Side-chain replacements in a minibinder against shikimate kinase

The target was shikimate kinase from a Bacteroidota bacterium: MIYFITGFTGVGKTTIGRELASLTNLTFIDLDETIEVKINQTIASYFEEYGEEAFRDIERQTLIESITLHSDGIIALGGGTLSYRLNHVNILQGGTLIYLELPWAELYLRIKKLKNRPTLKDKTEAQIKAIFNQRLPFYELSQLKMPINSGFSTQKLVDILKLSTNR

The starting minibinder was: SRRRRKLRRAEYEEIEAAQRLMKDFFRDDPEMYAKELRIILALLDQYDEEDYRELIEALRREKARVERAVRRARRRRRR

Structure prediction before any mutation:
């Protein structure tokens, strides 16, 4: 069984996904990191050189390969992975989709602290919110929606998914 | 501005196949099926409607049908 972690930039997909994999002894795959290994450069550098369409094509190819090559594991998606072409179909057919949710105000505070985010670079708050609103319908296709509030822990996610732990 | 591009036959067939899969995937969750139909129609908005009028019209009818069924089910639950 593959578990996909989705949510907007800044929600903590990689951190939570890696912790989930560690607690459950599942393979952890960060899609963005996998892409960077494949292209032998940062996504930011690739995006600047070749543009968003080229990046999204590599992202889709890498996504489909990851689904095909793994029988189980945790895959942390990029913030825009679900919204490109029919990627949501491949993901929903490939495993369980988990949406990590934060209210917009909390998301935006985190985003302001981030650096080197090519899809959000040089954009106003209104422009970033428009991107979030465009992506939100895709996140809402998730089988499981997890609010990342003060009461959240990755163990809570383990329990809800009924996964075996490393004990 | 809205710039429309031609939808290739392979893309049309991919969208049809994907929609059949999602109809079955969400067969017991009409609210999620309605959400997915809105997504597919938004993706199709990038293309010239004339190329795929029958598909777009069929999906619009299906969305309207499913949304009505969802609204009717919600009203019954509230009573």
């Amino acid at each position: 069984m593959i578990y996909f972690i989705t949510g907007f930039t800044g929600v903590g997909k990689t951190t939570i996904g890696r912790e989930l994999a560690s607690l459950t002894n599942l393979t952890f795959i960060d899609l963005d990191e996998t892409i960077e290994v494949k292209i032998n450069q940062t996504i930011a550098s690739y995006f600047e050189e070749y543009g968003e369409e080229a990046f999204r094509d590599i992202e889709r190819q890498t996504l489909i390969e990851s689904i095909t090559l793994h029988s189980d594991g945790i895959i942390a998606l990029g913030g825009g992975t679900l919204s490109y072409r029919l990627n949501h179909v491949n993901i929903l057919q490939g495993g369980t989709l988990i949406y990590l949710e934060l209210p917009w105000a909390e998301l935006y505070l985190r985003i302001k602290k981030l650096k080197n985010r090519p899809t959000l670079k040089d954009k106003t708050e209104a422009q970033i919110k428009a991107i979030f609103n465009q992506r939100l319908p895709f996140y809402e296709l998730s089988q499981l929606k997890m609010p990342i509030n003060s009461g959240f822990s990755t163990q809570k996610l383990v329990d809800i998914l009924k996964l075996s732990t490393n004990r | 501005s809205r710039r429309r591009r031609k939808l290739r036959r392979a893309e049309y067939e991919e969208i049809e196949a994907a929609q059949r899969l999602m109809k079955d995937f969400f067969r017991d969750d009409p609210e999620m099926y309605a959400k997915e139909l809105r997504i597919i129609l938004a993706l199709l908005d990038q293309y010239d409607e004339e190329d795929y009028r029958e598909l777009i019209e069929a999906l619009r009818r299906e969305k309207a049908r499913v949304e009505r069924a969802v609204r009717r089910a919600r009203r019954r639950r509230r009573r």

All structures and effects on binding were computed with a model, not measured.

Trial 1 combined F25Y and E36A. In the starting design, which served as the reference, Phe25 on the binder's first helix rested against target Leu92, and Glu36 on its second helix hydrogen-bonded to target His88. Predicted binding was reduced. Tyr25 kept the packing and added a hydrogen bond to target Gln143, but Ala36 only grazed target Leu141, and binder Met22 lost target Gln93. The losses may have outweighed the new bond, though neither replacement was tested alone.

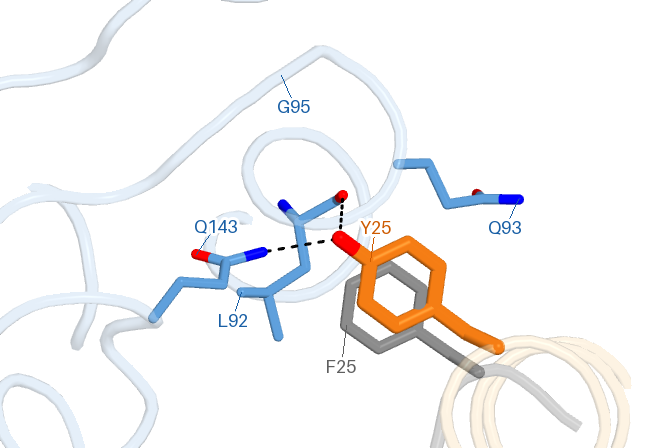
F25Y near target Leu92 and Gln143, with the old side chain in gray, the new one in orange and target residues in blue. These views use one predicted model apiece and draw its polar contacts as dashes; the discussion ignores those that don't recur across predictions.

Trial 2 paired E11L with F25K. Binder Glu11, on the first helix, had no consistent partner, while Phe25 lay against target Leu92. The variant ranked far worse. Lys25 still leaned on Leu92 and also hydrogen-bonded to its backbone, and Leu11 found no stable contact, so the contacts left the drop unexplained.

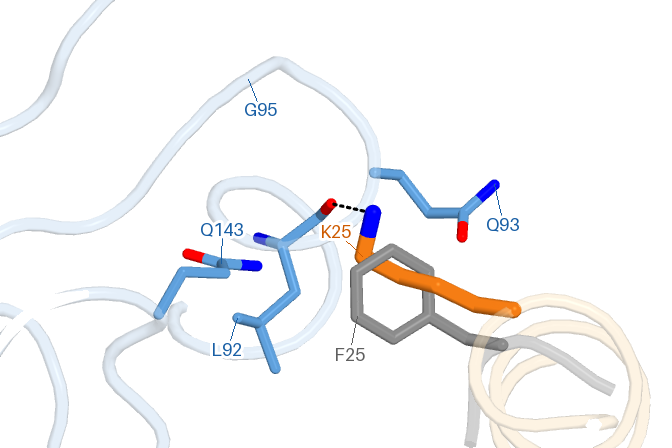
F25K beside target Leu92, Gln93, Gly95 and Gln143.

In trial 3, L43D replaced a second-helix leucine that just brushed target Arg85 and Leu86. Computed binding went down sharply. Asp43 made no lasting contact despite the nearby arginine, and binder Met22 came away from target Leu92. A short carboxylate here probably gave up some of its water without gaining a partner.

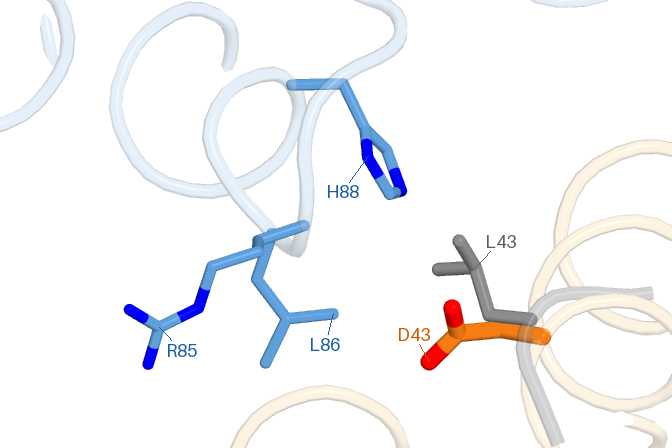
L43D with target Arg85, Leu86 and His88.

Trial 4 made the single replacement E36Q, at the binder glutamate that hydrogen-bonded to target His88. It was predicted to impair binding severely, and the binder could no longer be placed reliably. Glutamine has nearly the shape of glutamate but no charge, so a polar group in this largely hydrophobic spot may have been tolerable only when it paired well with the histidine.

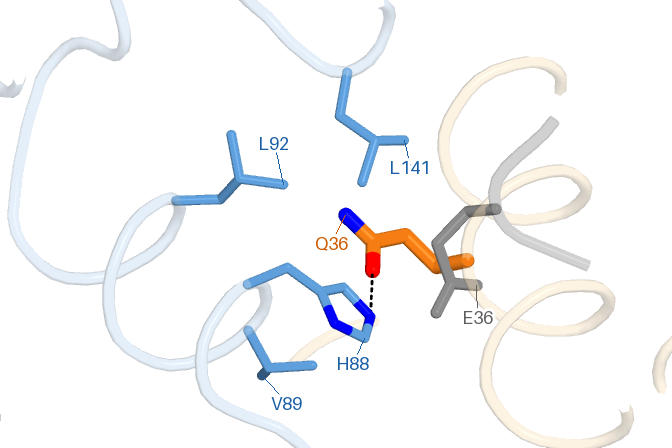
E36Q among target His88, Val89, Leu92 and Leu141.

Trial 5 brought together A18Y and E36D. Binder Ala18 sat on the first helix against target Leu86 and Val89, and Glu36 held its bond to target His88. The pair ranked far worse and gave no trustworthy binding geometry. Tyrosine may have been too bulky for the alanine's space, or aspartate too short to reach the histidine; the trial could not distinguish these.

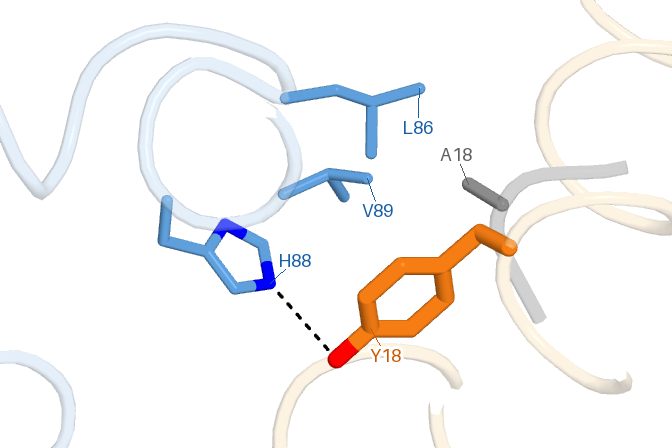
A18Y facing target Leu86, His88 and Val89.

Trial 6 tested K35R, at a second-helix lysine that formed a salt bridge with target Glu140. Predicted binding was essentially unchanged, and the lysine stayed. Arg35 preserved the bridge and added packing against target Glu140 and Leu141, but either positive side chain apparently served about equally well.

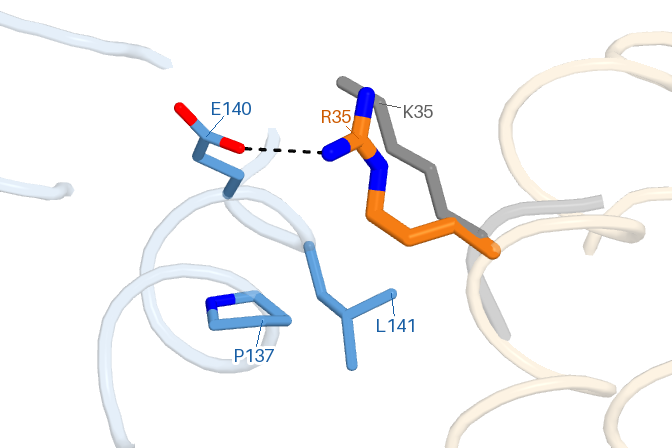
K35R alongside target Pro137, Glu140 and Leu141.

Trial 7 changed two second-helix residues with M32L and E36Y. Met32 had packed against target Leu141, and Glu36 had bonded to target His88. Computed binding went down. Leu32 kept its contact, Tyr36 lay against the histidine, and binder Ile15 gained packing with target Leu86, while binder Phe26 lost target Leu92. Fitting in the large ring may have disturbed its neighbors, although the leucine could also have contributed.

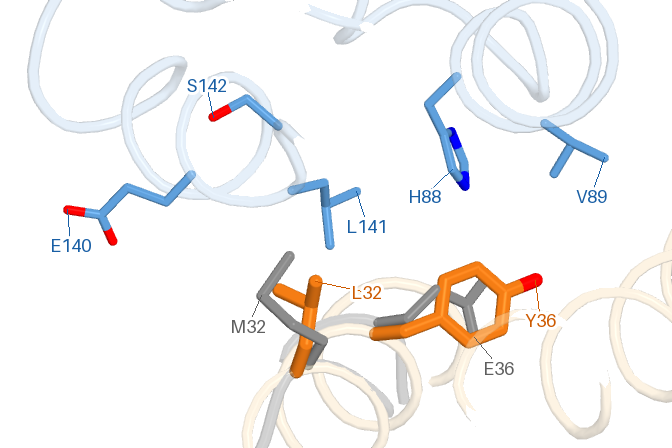
E36Y and M32L with target His88, Val89, Glu140 and Leu141.

In trial 8, F25Y and F26M altered adjacent binder phenylalanines that both touched target Leu92. Predicted binding was greatly reduced, with no dependable arrangement of the complex from which to read contacts. Since Tyr25 had been compatible with a defined complex in trial 1, suspicion fell on losing the Phe26 ring, but that replacement was not isolated.

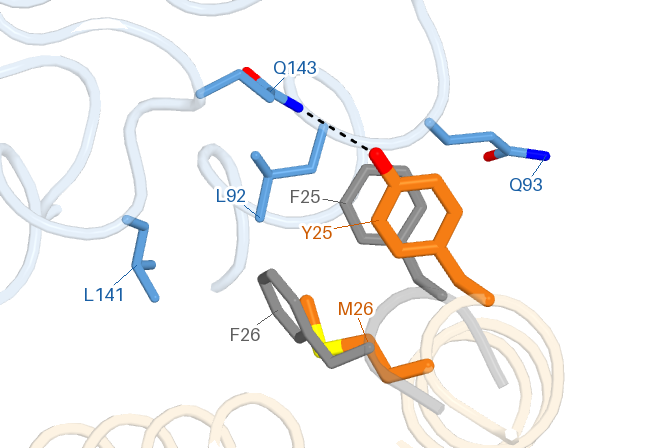
F25Y and F26M near target Leu92, Gln93, Leu141 and Gln143.

Trial 9 combined F25K and E36V, replacing the binder ring on target Leu92 and the carboxylate bonded to target His88. This design ranked better and became the reference, carrying both replacements forward. Lys25 hydrogen-bonded to the Leu92 backbone, and Val36 lightly touched target His88, Leu92 and Leu141. Binder Lys35 gained a bond to the backbone of target Glu140, and binder Ile39 traded target Pro137 for His88. A compact nonpolar residue plausibly suited the surroundings of position 36, while lysine offered a donor to a backbone carbonyl, but the gain belonged to the pair.

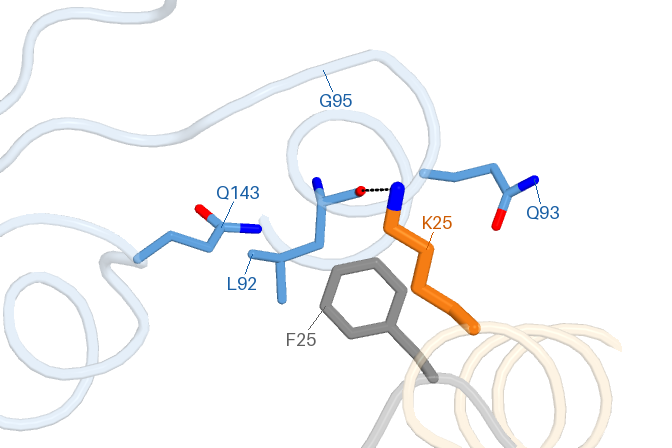
F25K with target Leu92, Gln93, Gly95 and Gln143.

Trial 10 introduced M22L, at a first-helix methionine that spanned target Val89, Leu92 and Gln93. Computed binding fell steeply against the new reference. Leu22 reached only the first two. Binder Lys25 and Ile39 picked up contacts, but binder Glu14 lost its salt bridge to target Arg85, and binder Leu43 parted from target Leu86. The shorter, branched side chain seemed to seat the helices differently from the flexible methionine.

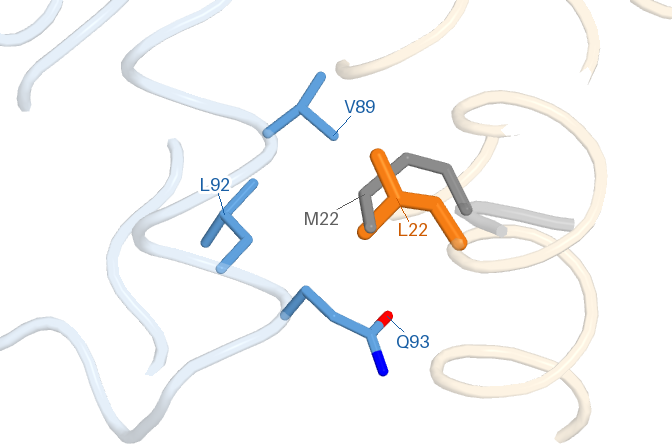
M22L against target Val89, Leu92 and Gln93.

Trial 11 was M32E, at the binder methionine resting on target Leu141. The replacement was predicted to impair binding. Glu32 only skimmed target Glu140, Leu141 and Ser142, probably because a carboxylate covered the leucine poorly and brought a negative charge close to another.

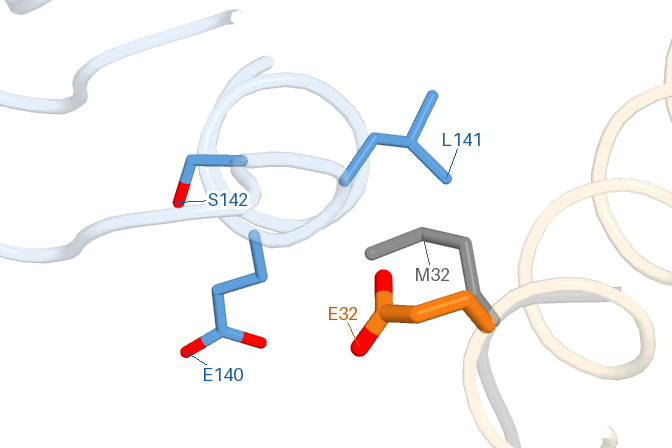
M32E next to target Glu140, Leu141 and Ser142.

Trial 12 joined E14N with I39R. Glu14, on the first helix, formed salt bridges with target Arg60 and Arg85 and lay against Leu86; Ile39, on the second, contacted target His88, Phe138 and Leu141. The design ranked far worse, and the binder settled in a different orientation. Asn14 now packed against and hydrogen-bonded to target Gln93, while Arg39 retained only Phe138. Either removing the charged anchor or putting a charge into a hydrophobic patch could have caused the shift.

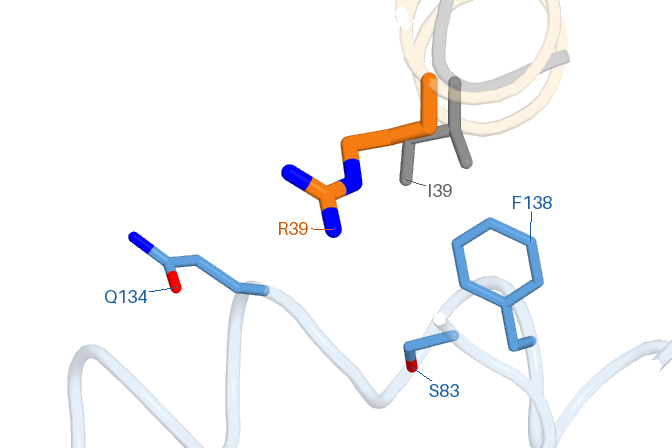
I39R near target Ser83, Gln134 and Phe138, with the old binder superimposed on the new pose.

Trial 13 tried I39L, at the same binder isoleucine among target His88, Phe138 and Leu141. Predicted binding was improved, and I39L joined F25K and E36V in the reference. Leu39 nestled against target Pro137, Phe138 and Leu141, and binder Lys25 added packing with target Leu92. The two isomers are similarly hydrophobic, so the benefit most likely came from shape, with the branch one carbon farther from the backbone.

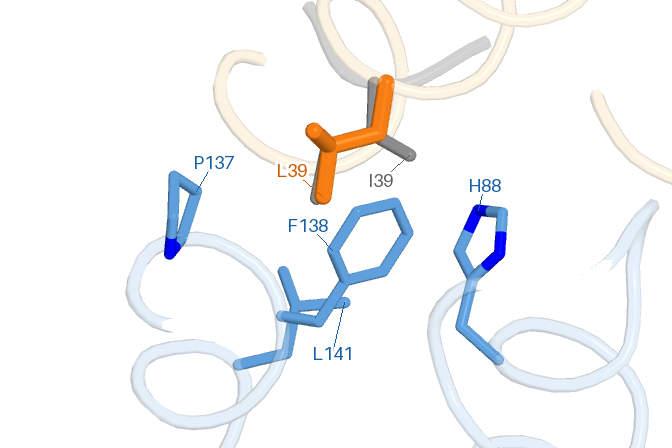
I39L among target His88, Pro137, Phe138 and Leu141.

Trial 14 paired I15L with L39Y. Binder Ile15 made glancing contact with target Leu86, and Leu39 occupied the target's Pro137, Phe138 and Leu141 patch. Computed binding went down a long way. Tyr39 touched the same residues and Leu15 engaged Leu86 more fully, but binder Glu14 lost its packing on Leu86, as did binder Lys25 on target Leu92. The larger ring may have propped the binder away, or Leu15 may have crowded Glu14.

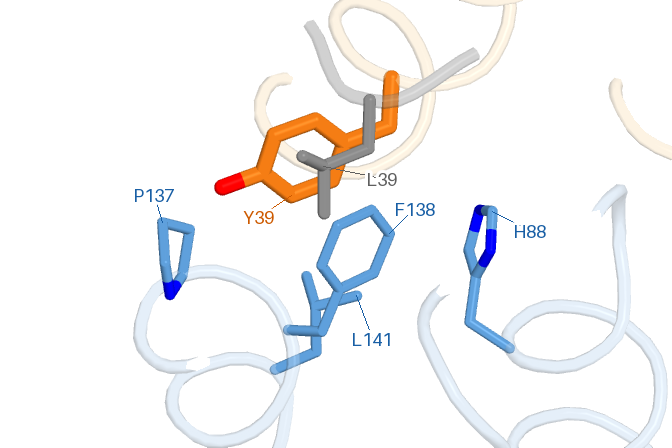
L39Y with target His88, Pro137, Phe138 and Leu141.

Trial 15 made E11L on its own, where the binder glutamate now just reached target Arg85. Predicted binding was much reduced, and no reliable placement emerged. So slight a contact hardly explained the effect, though longer-range attraction to the arginine may have mattered. The result suggested that E11L had also contributed to the drop in trial 2.

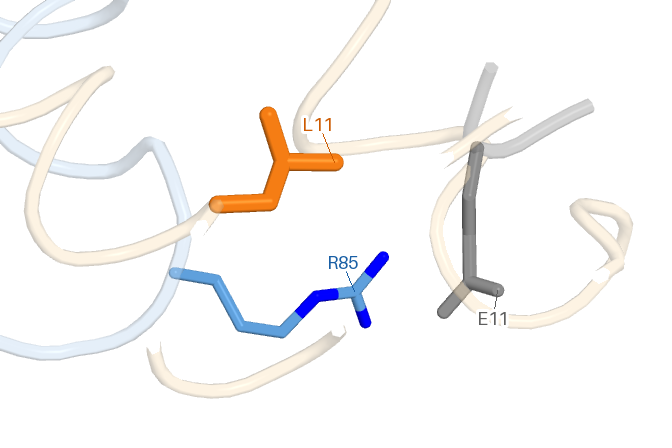
E11L near target Arg85, with the variant superimposed on the earlier design's pose.

In trial 16, I15V shortened the first-helix isoleucine that grazed target Leu86. It ranked about level with the reference and was not kept. Val15 made the same faint contact, and binder Ala18 lost its packing with Leu86. The missing methyl group apparently contributed little.

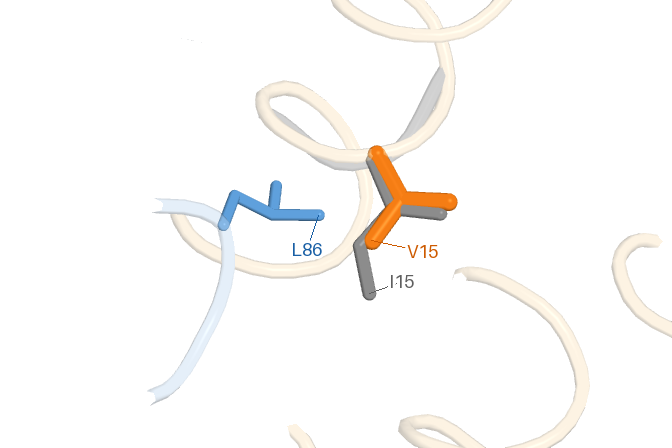
I15V beside target Leu86.

Trial 17 combined L21R and L43F. Binder Leu21, on the first helix, scarcely reached target Gln93, while Leu43 now packed against target Arg85 and Leu86. Computed binding stayed about the same, so the reference stood. Arg21 lay along Gln93, Phe43 kept the leucine's partners, and binder Glu11 gained a salt bridge to Arg85, while binder Ala18 lost Leu86. Gains and losses may have balanced, or the added contacts may have been worth little.

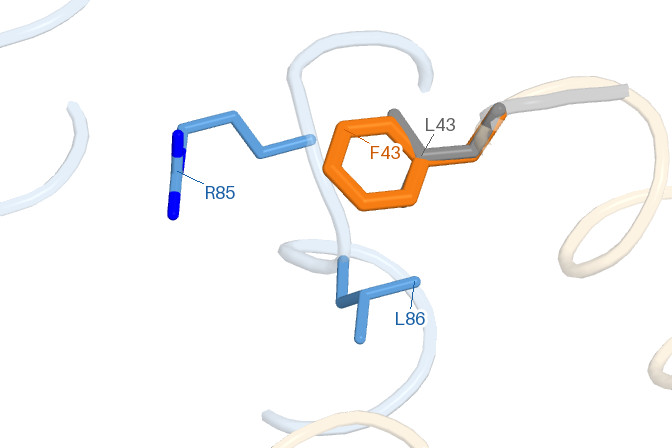
L43F against target Arg85 and Leu86.

The best design overall came from trial 13, carried F25K, E36V and I39L, and ranked better than the start: SRRRRKLRRAEYEEIEAAQRLMKDKFRDDPEMYAKVLRLILALLDQYDEEDYRELIEALRREKARVERAVRRARRRRRR

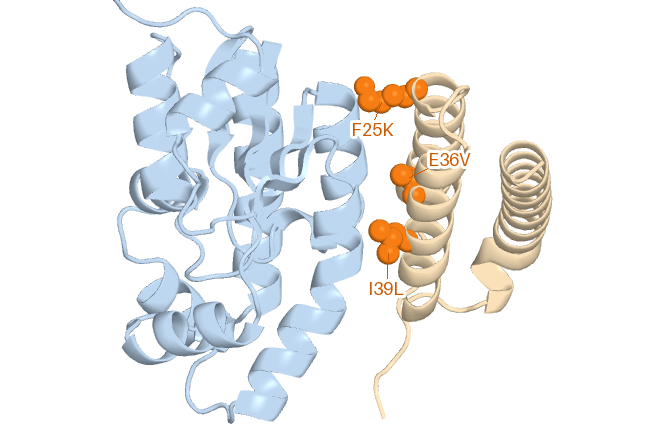
The whole final complex, with the target in pale blue, the binder in pale orange and the side chains that differ from the start as orange spheres.

Taken together, the predictions favored two helices covering a hydrophobic stretch of the target with closely fitted side chains. On the first helix, that meant a small Ala18 against target Leu86 and Val89, a flexible Met22 across target Val89 and Leu92, and an aromatic Phe26 on Leu92, although positions 18 and 26 were changed only in pairs. On the second, it meant Met32 on target Leu141, leucine in preference to isoleucine at 39 against target Pro137, Phe138 and Leu141, and a hydrophobic residue at 43 beside target Arg85 and Leu86. Binder Lys25, bonded to the target backbone at Leu92, was favored together with a compact valine at 36.

Around that core, the favored design kept complementary charges: binder Glu14 with target Arg60 and Arg85, binder Glu11 nearby, and binder Arg5 with target Glu53. The predictions argued against acidic residues at binder positions 32 and 43, leucine at 11 or 22, and glutamine at 36. Less certainly, since they came in pairs, they disfavored asparagine at 14, tyrosine at 18, 36 or 39, and arginine at 39. Extra contacts alone did not reliably improve predicted binding, which appeared to depend more on each side chain fitting without unseating its neighbors.